The target is tubulin-specific chaperone A from the spider Trichonephila, or possibly one domain of it. The site is mostly helical, combining a stretch near the N-terminus with a helical segment further along the chain. The binder is a nanobody, and both chains are numbered sequentially, without an antibody numbering scheme. Every structure here is computer-generated, and every effect on binding is predicted from those structures rather than measured.

Target sequence: MDAETAKALRGRAKAALTGTKNFIEKDEQIFNNNNISNKLEKLELIYTEFDQADAALPFESSEMEEFEAKYYETKAKLQNILENLSVRTNVYMIIQMCF

Starting nanobody: QVQLQESGGGLVQAGGSLRLSCAGSGRTVSTYDMAWFRQAPGKEREFVSSILWDVDETVYRDSVKGRFTIARDNAANAVYLQMNSLKPEDTAVYYCAAADDYGPFDYWGQGTQVTVSS

Computed backbone of the complex, before any changes:
């Protein structure tokens, strides 16, 4: 990919990661298995797009260290929310209907 | 389930104009970041232009800035690319793309061919 495409895609991936963090931090946000699982899937696509775009730019301009720190923090928060939802759903025996 | 369909491609002489359209399903155009990419045969796909959902801001590739204009029509649930002063190097398949929930561009149309003859 050329440098202008890489800059555009890297910029979008950074904005997307910030948007995922904002989703987690909304006061009115209701979490469920569907929306947390969707965010985890999107987060992996965001990481892949960032990695490919950042690799196409000069090494001196790499932003991977800063991005990866925020990515792991955000992913851990999403995974923790999902685990808590899954435990709660198992107690109510709803998970068997979703497998 | 996001569906995007491009139209408006064709053959045009250098210096001419074309207007590409991208029709989206549901409320895609009003709630997603929309972009145009292009790919010439044997080349990598490249970014052309985008219009951001939350700030309605436009971004252009340097080589098209001043010649191309991206616009959104929320009532029609469509995004447009007005292409003026076309050059042979603009020849490509043009793709509409969408990014939801501040995600990556992971929804794509099938593309429309633009051919600029010298």
């Amino acid at each position: 990919m050329d440098a202008e495409t890489a800059k555009a895609l890297r910029g979008r991936a950074k904005a997307a990661l910030t948007g995922t963090k904002n989703f987690i931090e909304k006061d009115e946000q209701i979490f469920n298995n569907n929306n947390i699982s969707n965010k985890l899937e999107k987060l992996e696509l965001i990481y892949t797009e960032f990695d490919q775009a950042d690799a196409a730019l000069p090494f001196e301009s790499s932003e991977m260290e800063e991005f990866e720190a925020k990515y792991y923090e955000t992913k851990a928060k999403l995974q923790n929310i999902l685990e808590n939802l899954s435990v709660r759903t198992n107690v109510y025996m709803i998970i068997q209907m979703c497998f | 389930q996001v569906q995007l369909q491009e139209s408006g491609g064709g053959l045009v002489q250098a210096g001419g104009s074309l207007r590409l359209s991208c029709a989206g399903s549901g409320r895609t155009v009003s709630t997603y970041d929309m972009a145009w990419f292009r790919q010439a045969p044997g080349k990598e796909r490249e970014f052309v232009s985008s219009i951001l959902w939350d700030v309605d801001e436009t971004v252009y590739r340097d080589s098209v800035k001043g010649r191309f204009t991206i616009a959104r029509d929320n009532a029609a649930n469509a995004v447009y690319l007005q292409m003026n002063s076309l050059k042979p190097e603009d020849t490509a398949v043009y793709y509409c793309a969408a990014a939801d929930d501040y995600g990556p561009f992971d929804y794509w149309g099938q593309g429309t061919q633009v051919t600029v003859s010298s």

In the starting model, the nanobody's framework meets the beginning of the target chain: F37 rests against target L9, F47 covers T5 and A8, and R61 forms a salt bridge with D2. Target R12 is held by a salt bridge from D33 in CDR1 and by the G103 backbone and F105 in CDR3. Elsewhere in CDR3, D100 and D101 pair with target K42 and K39 respectively, Y102 lies over A16 and G19, and P104 sits against L45 and E49.

The first variant, T31N/D101S, is predicted to diminish binding sharply. T31 in CDR1 has no steady contact to lose, whereas serine at 101 removes the charge that pairs with target K39. The variant cannot be placed on the target with confidence, so its own contacts are unknown.

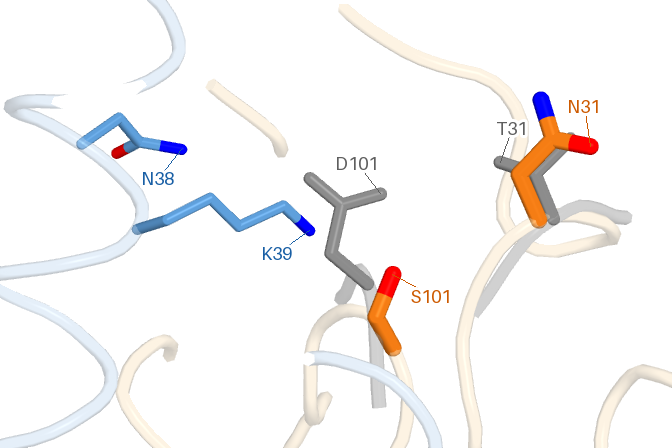
T31N/D101S is laid onto the earlier pose, with old side chains gray, new ones orange, and target N38 and K39 blue. Throughout, dashed lines are the polar contacts of just the one model drawn; some don't hold up in repeat predictions, and the text doesn't count them.

D100L/D101A underperforms the starting design in silico by a wide margin. Both CDR3 aspartates become nonpolar residues that cannot form salt bridges with target K42 and K39, and no reliable pose emerges. Lost charge pairing is a plausible cause, though the two mutations cannot be separated here.

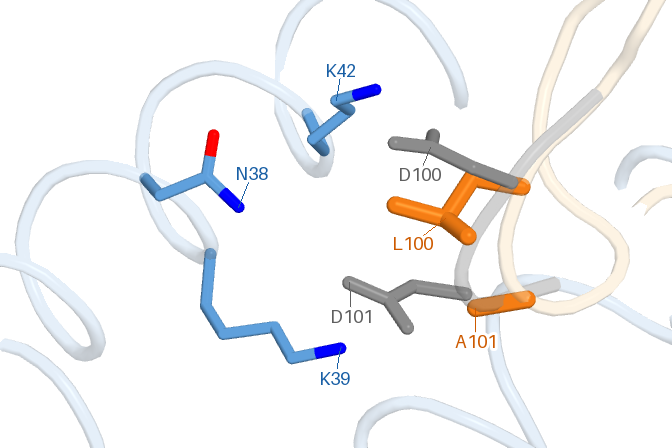
D100L/D101A is overlaid on the earlier pose beside target N38, K39 and K42.

D101S alone is much less likely to bind than the start, by the model, and again has no dependable pose. This mutation is therefore damaging without T31N. Serine is polar but short and neutral, which suggests that the starting arrangement relies on a carboxylate reaching target K39.

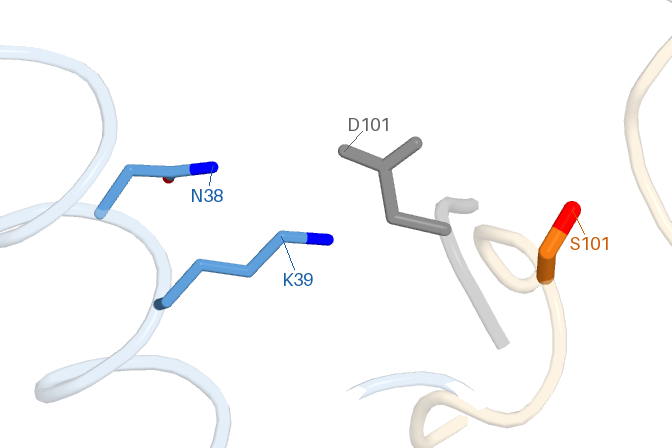
D101S appears on the earlier pose near target N38 and K39.

With D33L/F105N, predicted binding is greatly diminished. Both original residues lie against target R12, D33 supplying an opposite charge and F105 an aromatic ring. Leucine removes the charge and asparagine the ring, so either could explain why the nanobody no longer finds a convincing position.

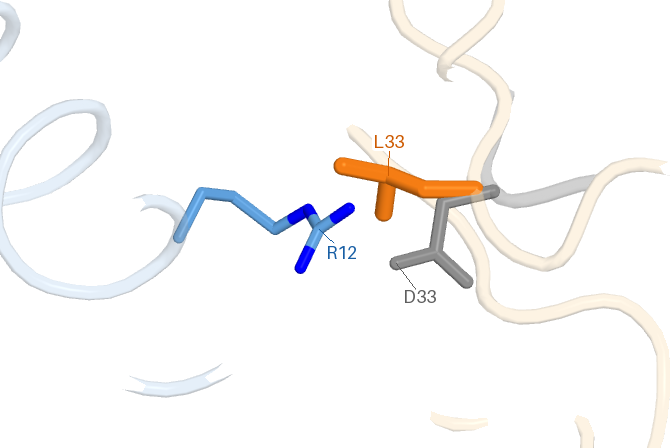
D33L is laid onto the earlier pose next to target R12.

D101A/P104L underperforms the start in silico. Alanine gives up the salt bridge to target K39, while leucine replaces the proline resting on L45 and E49. Leucine is hydrophobic too, but lacks the ring that restrains the loop backbone. The pose is too uncertain to show whether that matters.

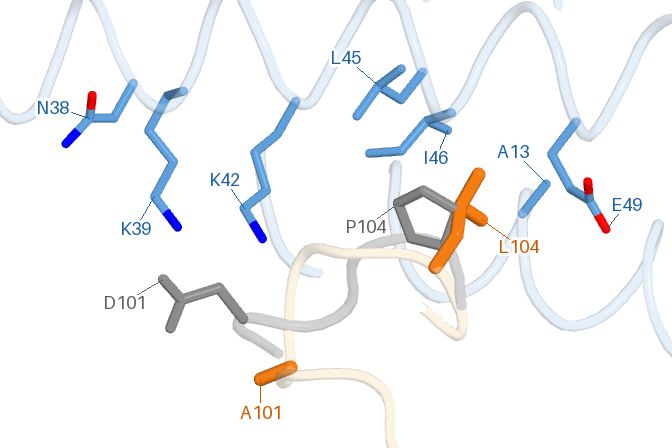
D101A/P104L is shown with target residues including K39, K42, L45 and E49.

G103D/P104I is predicted to diminish binding. The backbone hydrogen bond from position 103 to target R12 fades to a glancing contact, and I104 finds no steady partner in place of L45 and E49. The nanobody shifts, bringing its F47 against target L9 and its L52 against R12 and A15, but breaking the D100 salt bridge to K42 and a backbone hydrogen bond between binder D62 and target E4. Replacing both glycine and proline may reshape the loop.

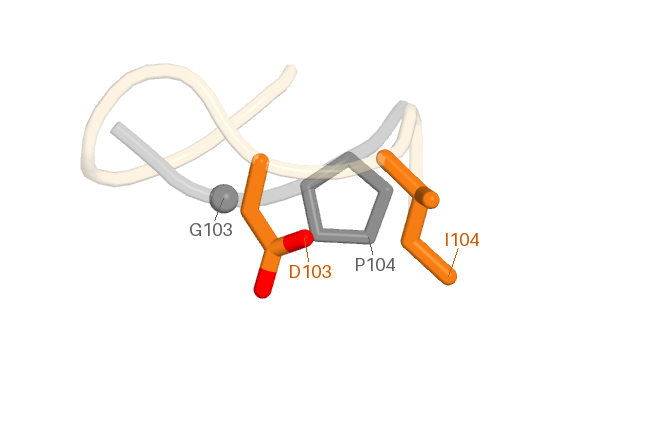
G103D/P104I is shown with the old binder laid onto the new pose.

By the model, E57I/D100G is far less likely to bind than the start. E57 in CDR2 has no persistent target contact, while glycine at 100 removes the partner of target K42 and makes the backbone more flexible. No trustworthy pose results, and neither mutation can be singled out.

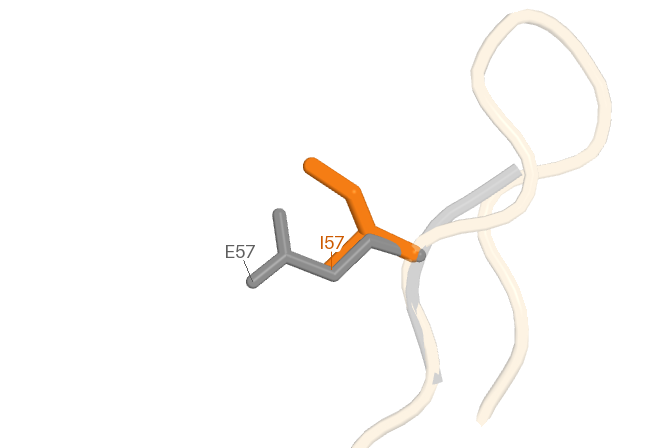
E57I is displayed on the earlier design's pose.

The single mutation G103L underperforms in silico. Leucine keeps the backbone hydrogen bond to target R12 and adds packing against K42, so the contacts do not explain the decline. One possibility is that the loop, as seated here, prefers the backbone freedom of glycine.

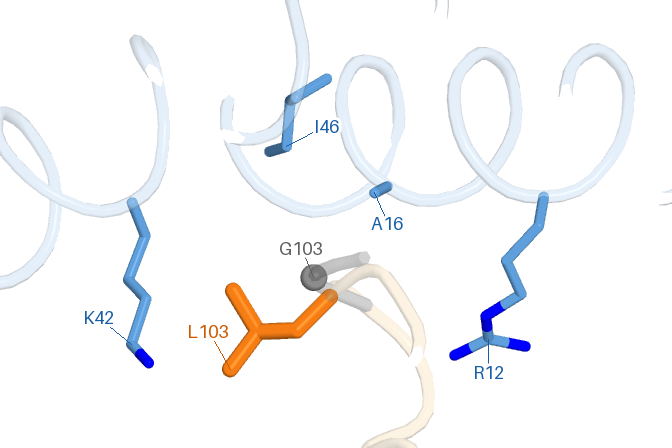
G103L is shown among target R12, A16, K42 and I46.

G103D/Y107H is predicted to diminish binding severely. Aspartate adds another negative charge to an already acidic CDR3, where the glycine backbone bonded to target R12, and histidine replaces a CDR3 tyrosine that only grazes K42. Charge crowding or loop strain could contribute, but there is no credible pose in which to check.

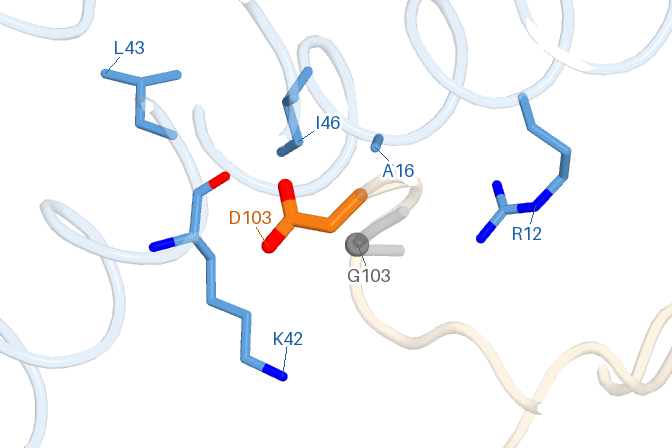
G103D is overlaid on the earlier pose near target R12, A16, K42, L43 and I46.

T31N/D100R is about as likely to bind as the start, by the model, and is not carried forward. Position 31 still has no steady contact, and R100 merely brushes target K42 where aspartate formed a salt bridge. That bridge thus appears dispensable, and its loss alone is unlikely to explain the earlier variants carrying D100L or D100G.

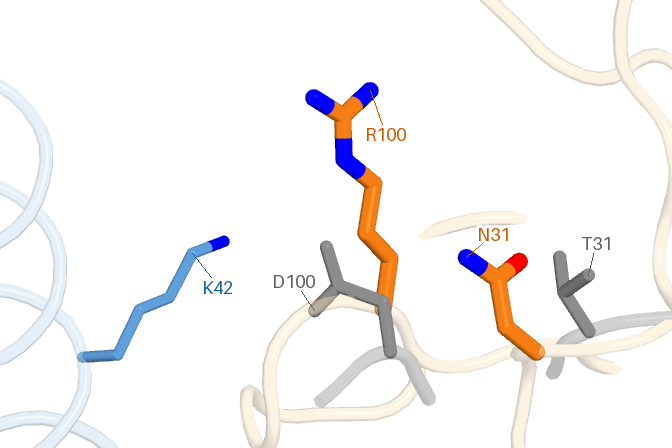
T31N/D100R is shown with target K42.

Y102E underperforms the start in silico. Tyrosine covers target A16 and G19, while glutamate keeps only the A16 contact. Alanine and glycine offer a flat, uncharged helix surface, which probably suits a ring better than a carboxylate that is costly to take out of water.

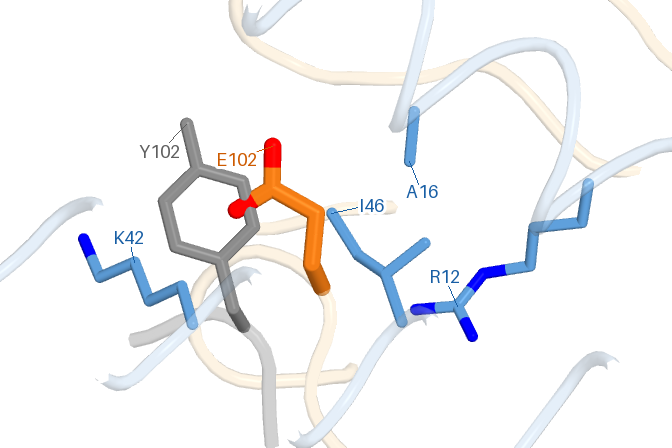
Y102E is seen near target R12, A16, K42 and I46, with the old binder laid onto the new pose.

For D101W/F105Y, the prediction is diminished binding. A bulky neutral ring replaces the partner of target K39, and the ring lying against R12 gains a hydroxyl. The placement is uncertain. The result fits the earlier sensitivity of D101, although F105Y may also contribute.

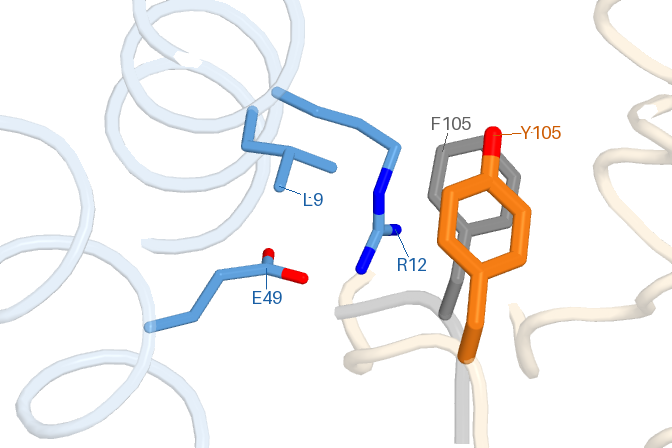
F105Y is shown with target L9, R12 and E49.

Y102F/F105I is much less likely to bind, by the model, leaving the start as the best design so far. The ring over target A16 and G19 loses its hydroxyl, and a branched aliphatic side chain replaces the ring against R12. Isoleucine cannot offer arginine a flat aromatic face, but with two mutations and no settled pose the cause remains open.

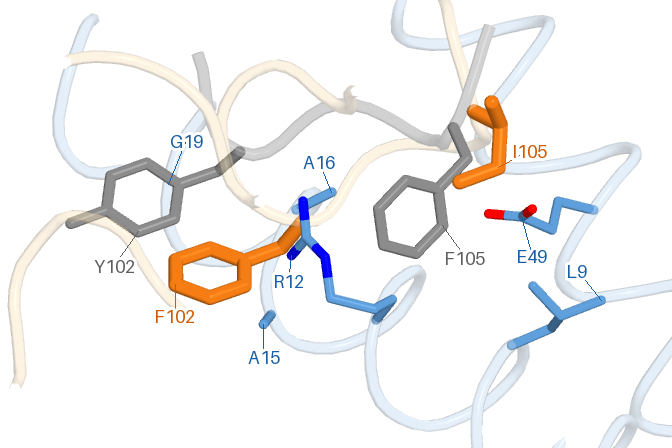
Y102F/F105I is laid onto the earlier pose near target residues including R12, A16 and G19.

Y102F alone is predicted to boost binding and becomes the best design so far. The pose shifts, and the ring leaves target G19 to nestle among R12, A13, A16, K42, L45, I46 and E49. Nonpolar residues and the hydrocarbon stems of charged ones can form a greasy pocket, which likely accepts the ring more readily without a hydroxyl to bury. Binder F47 gains contact with target L9, L52 meets A16, and D54 takes over from D100 in pairing with K42, while binder P104 leaves L45. This result also points to F105I as the liability in the preceding variant.

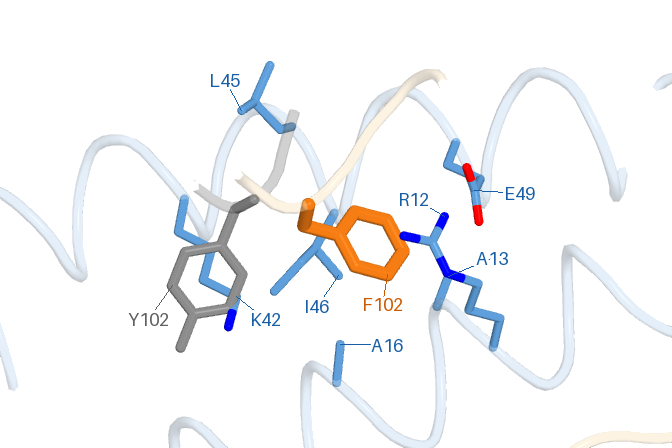
Y102F is shown among target R12, A13, A16, K42, L45, I46 and E49, with the old binder laid onto the new pose.

Adding D101S/G103W outperforms the Y102F design in silico, and both mutations are carried forward. Glycine only skims target R12 in that design, whereas tryptophan spreads across T48, E49 and Q52. D101 has already lost its bridge to target K39 and just grazes L45, which may explain why serine, lightly touching K42 and L45, is now tolerated. Binder D33 switches its salt bridge from target R12 to K42, and R12 gains hydrogen bonds with binder S50 and the F102 backbone.

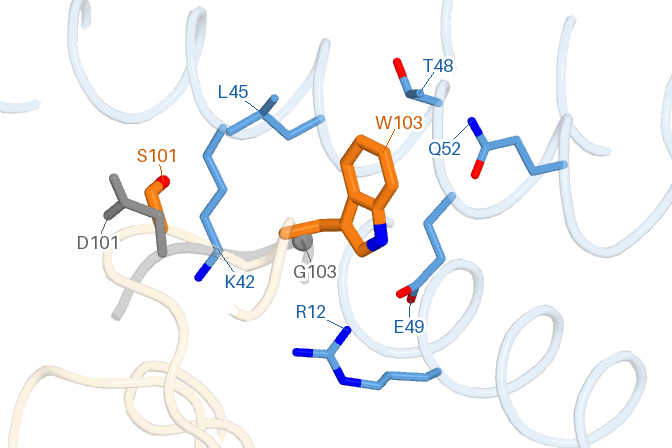
D101S/G103W is shown with target R12, K42, L45, T48, E49 and Q52.

The reversion W103G, which leaves S101 and F102 in place, is predicted to diminish binding greatly relative to the best design so far, and is not kept. Packing against target T48, E49 and Q52 gives way to a faint touch on R12. Binder D33 returns to R12, both D33 and D54 lose target K42, and binder S50 loses its hydrogen bond to R12. This isolates the tryptophan's contribution: it appears both to cover the helix and to steady the surrounding polar contacts.

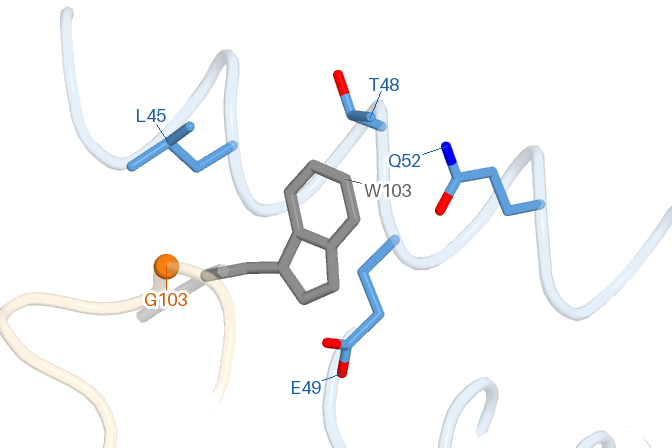
W103G is shown beside target L45, T48, E49 and Q52.

The best design overall carries D101S/Y102F/G103W. Its interface is modelled with confidence, and it far outperforms the start in silico.

Final nanobody: QVQLQESGGGLVQAGGSLRLSCAGSGRTVSTYDMAWFRQAPGKEREFVSSILWDVDETVYRDSVKGRFTIARDNAANAVYLQMNSLKPEDTAVYYCAAADSFWPFDYWGQGTQVTVSS

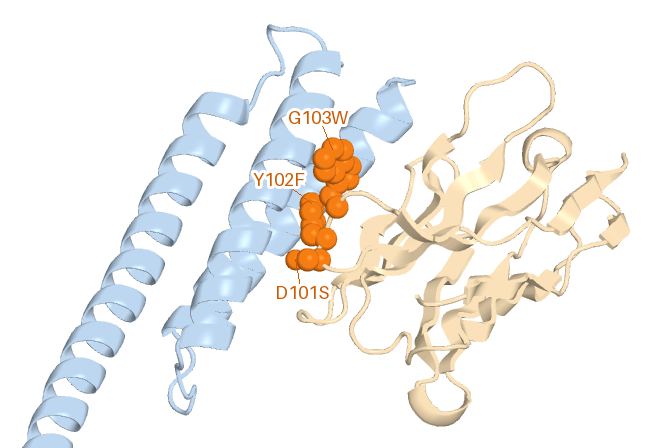
The whole final complex has the target in pale blue, the binder in pale orange, and side chains that differ from the start as orange spheres.

Against this target, the predictions favor an aromatic CDR3: phenylalanine at 102 for the pocket around target A13, A16, L45 and I46, tryptophan at 103 across T48, E49 and Q52, and a retained phenylalanine at 105 against R12. In the final model, binder S50, L52 and V59 also surround R12, while the acidic D33 and D54 pair with target K42, with D54 reaching K39 too. Framework F47, R61, D62 and S63 hold the target's N-terminal end. Apart from D33, changed only alongside F105, these supporting positions are untested by mutation.

The predictions disfavor glutamate at 102 and prefer that ring without its hydroxyl. Variants replacing P104 or F105, or placing aspartate at 103, all fare worse, though each carries a second mutation. Other preferences seem to depend on the pose. Leucine at 103 is unfavorable in the starting design, and tryptophan is tested there only alongside S101 and F102. Likewise, the predictions favor keeping aspartate at 101 while it pairs with target K39, and accept serine once F102 and W103 anchor the loop.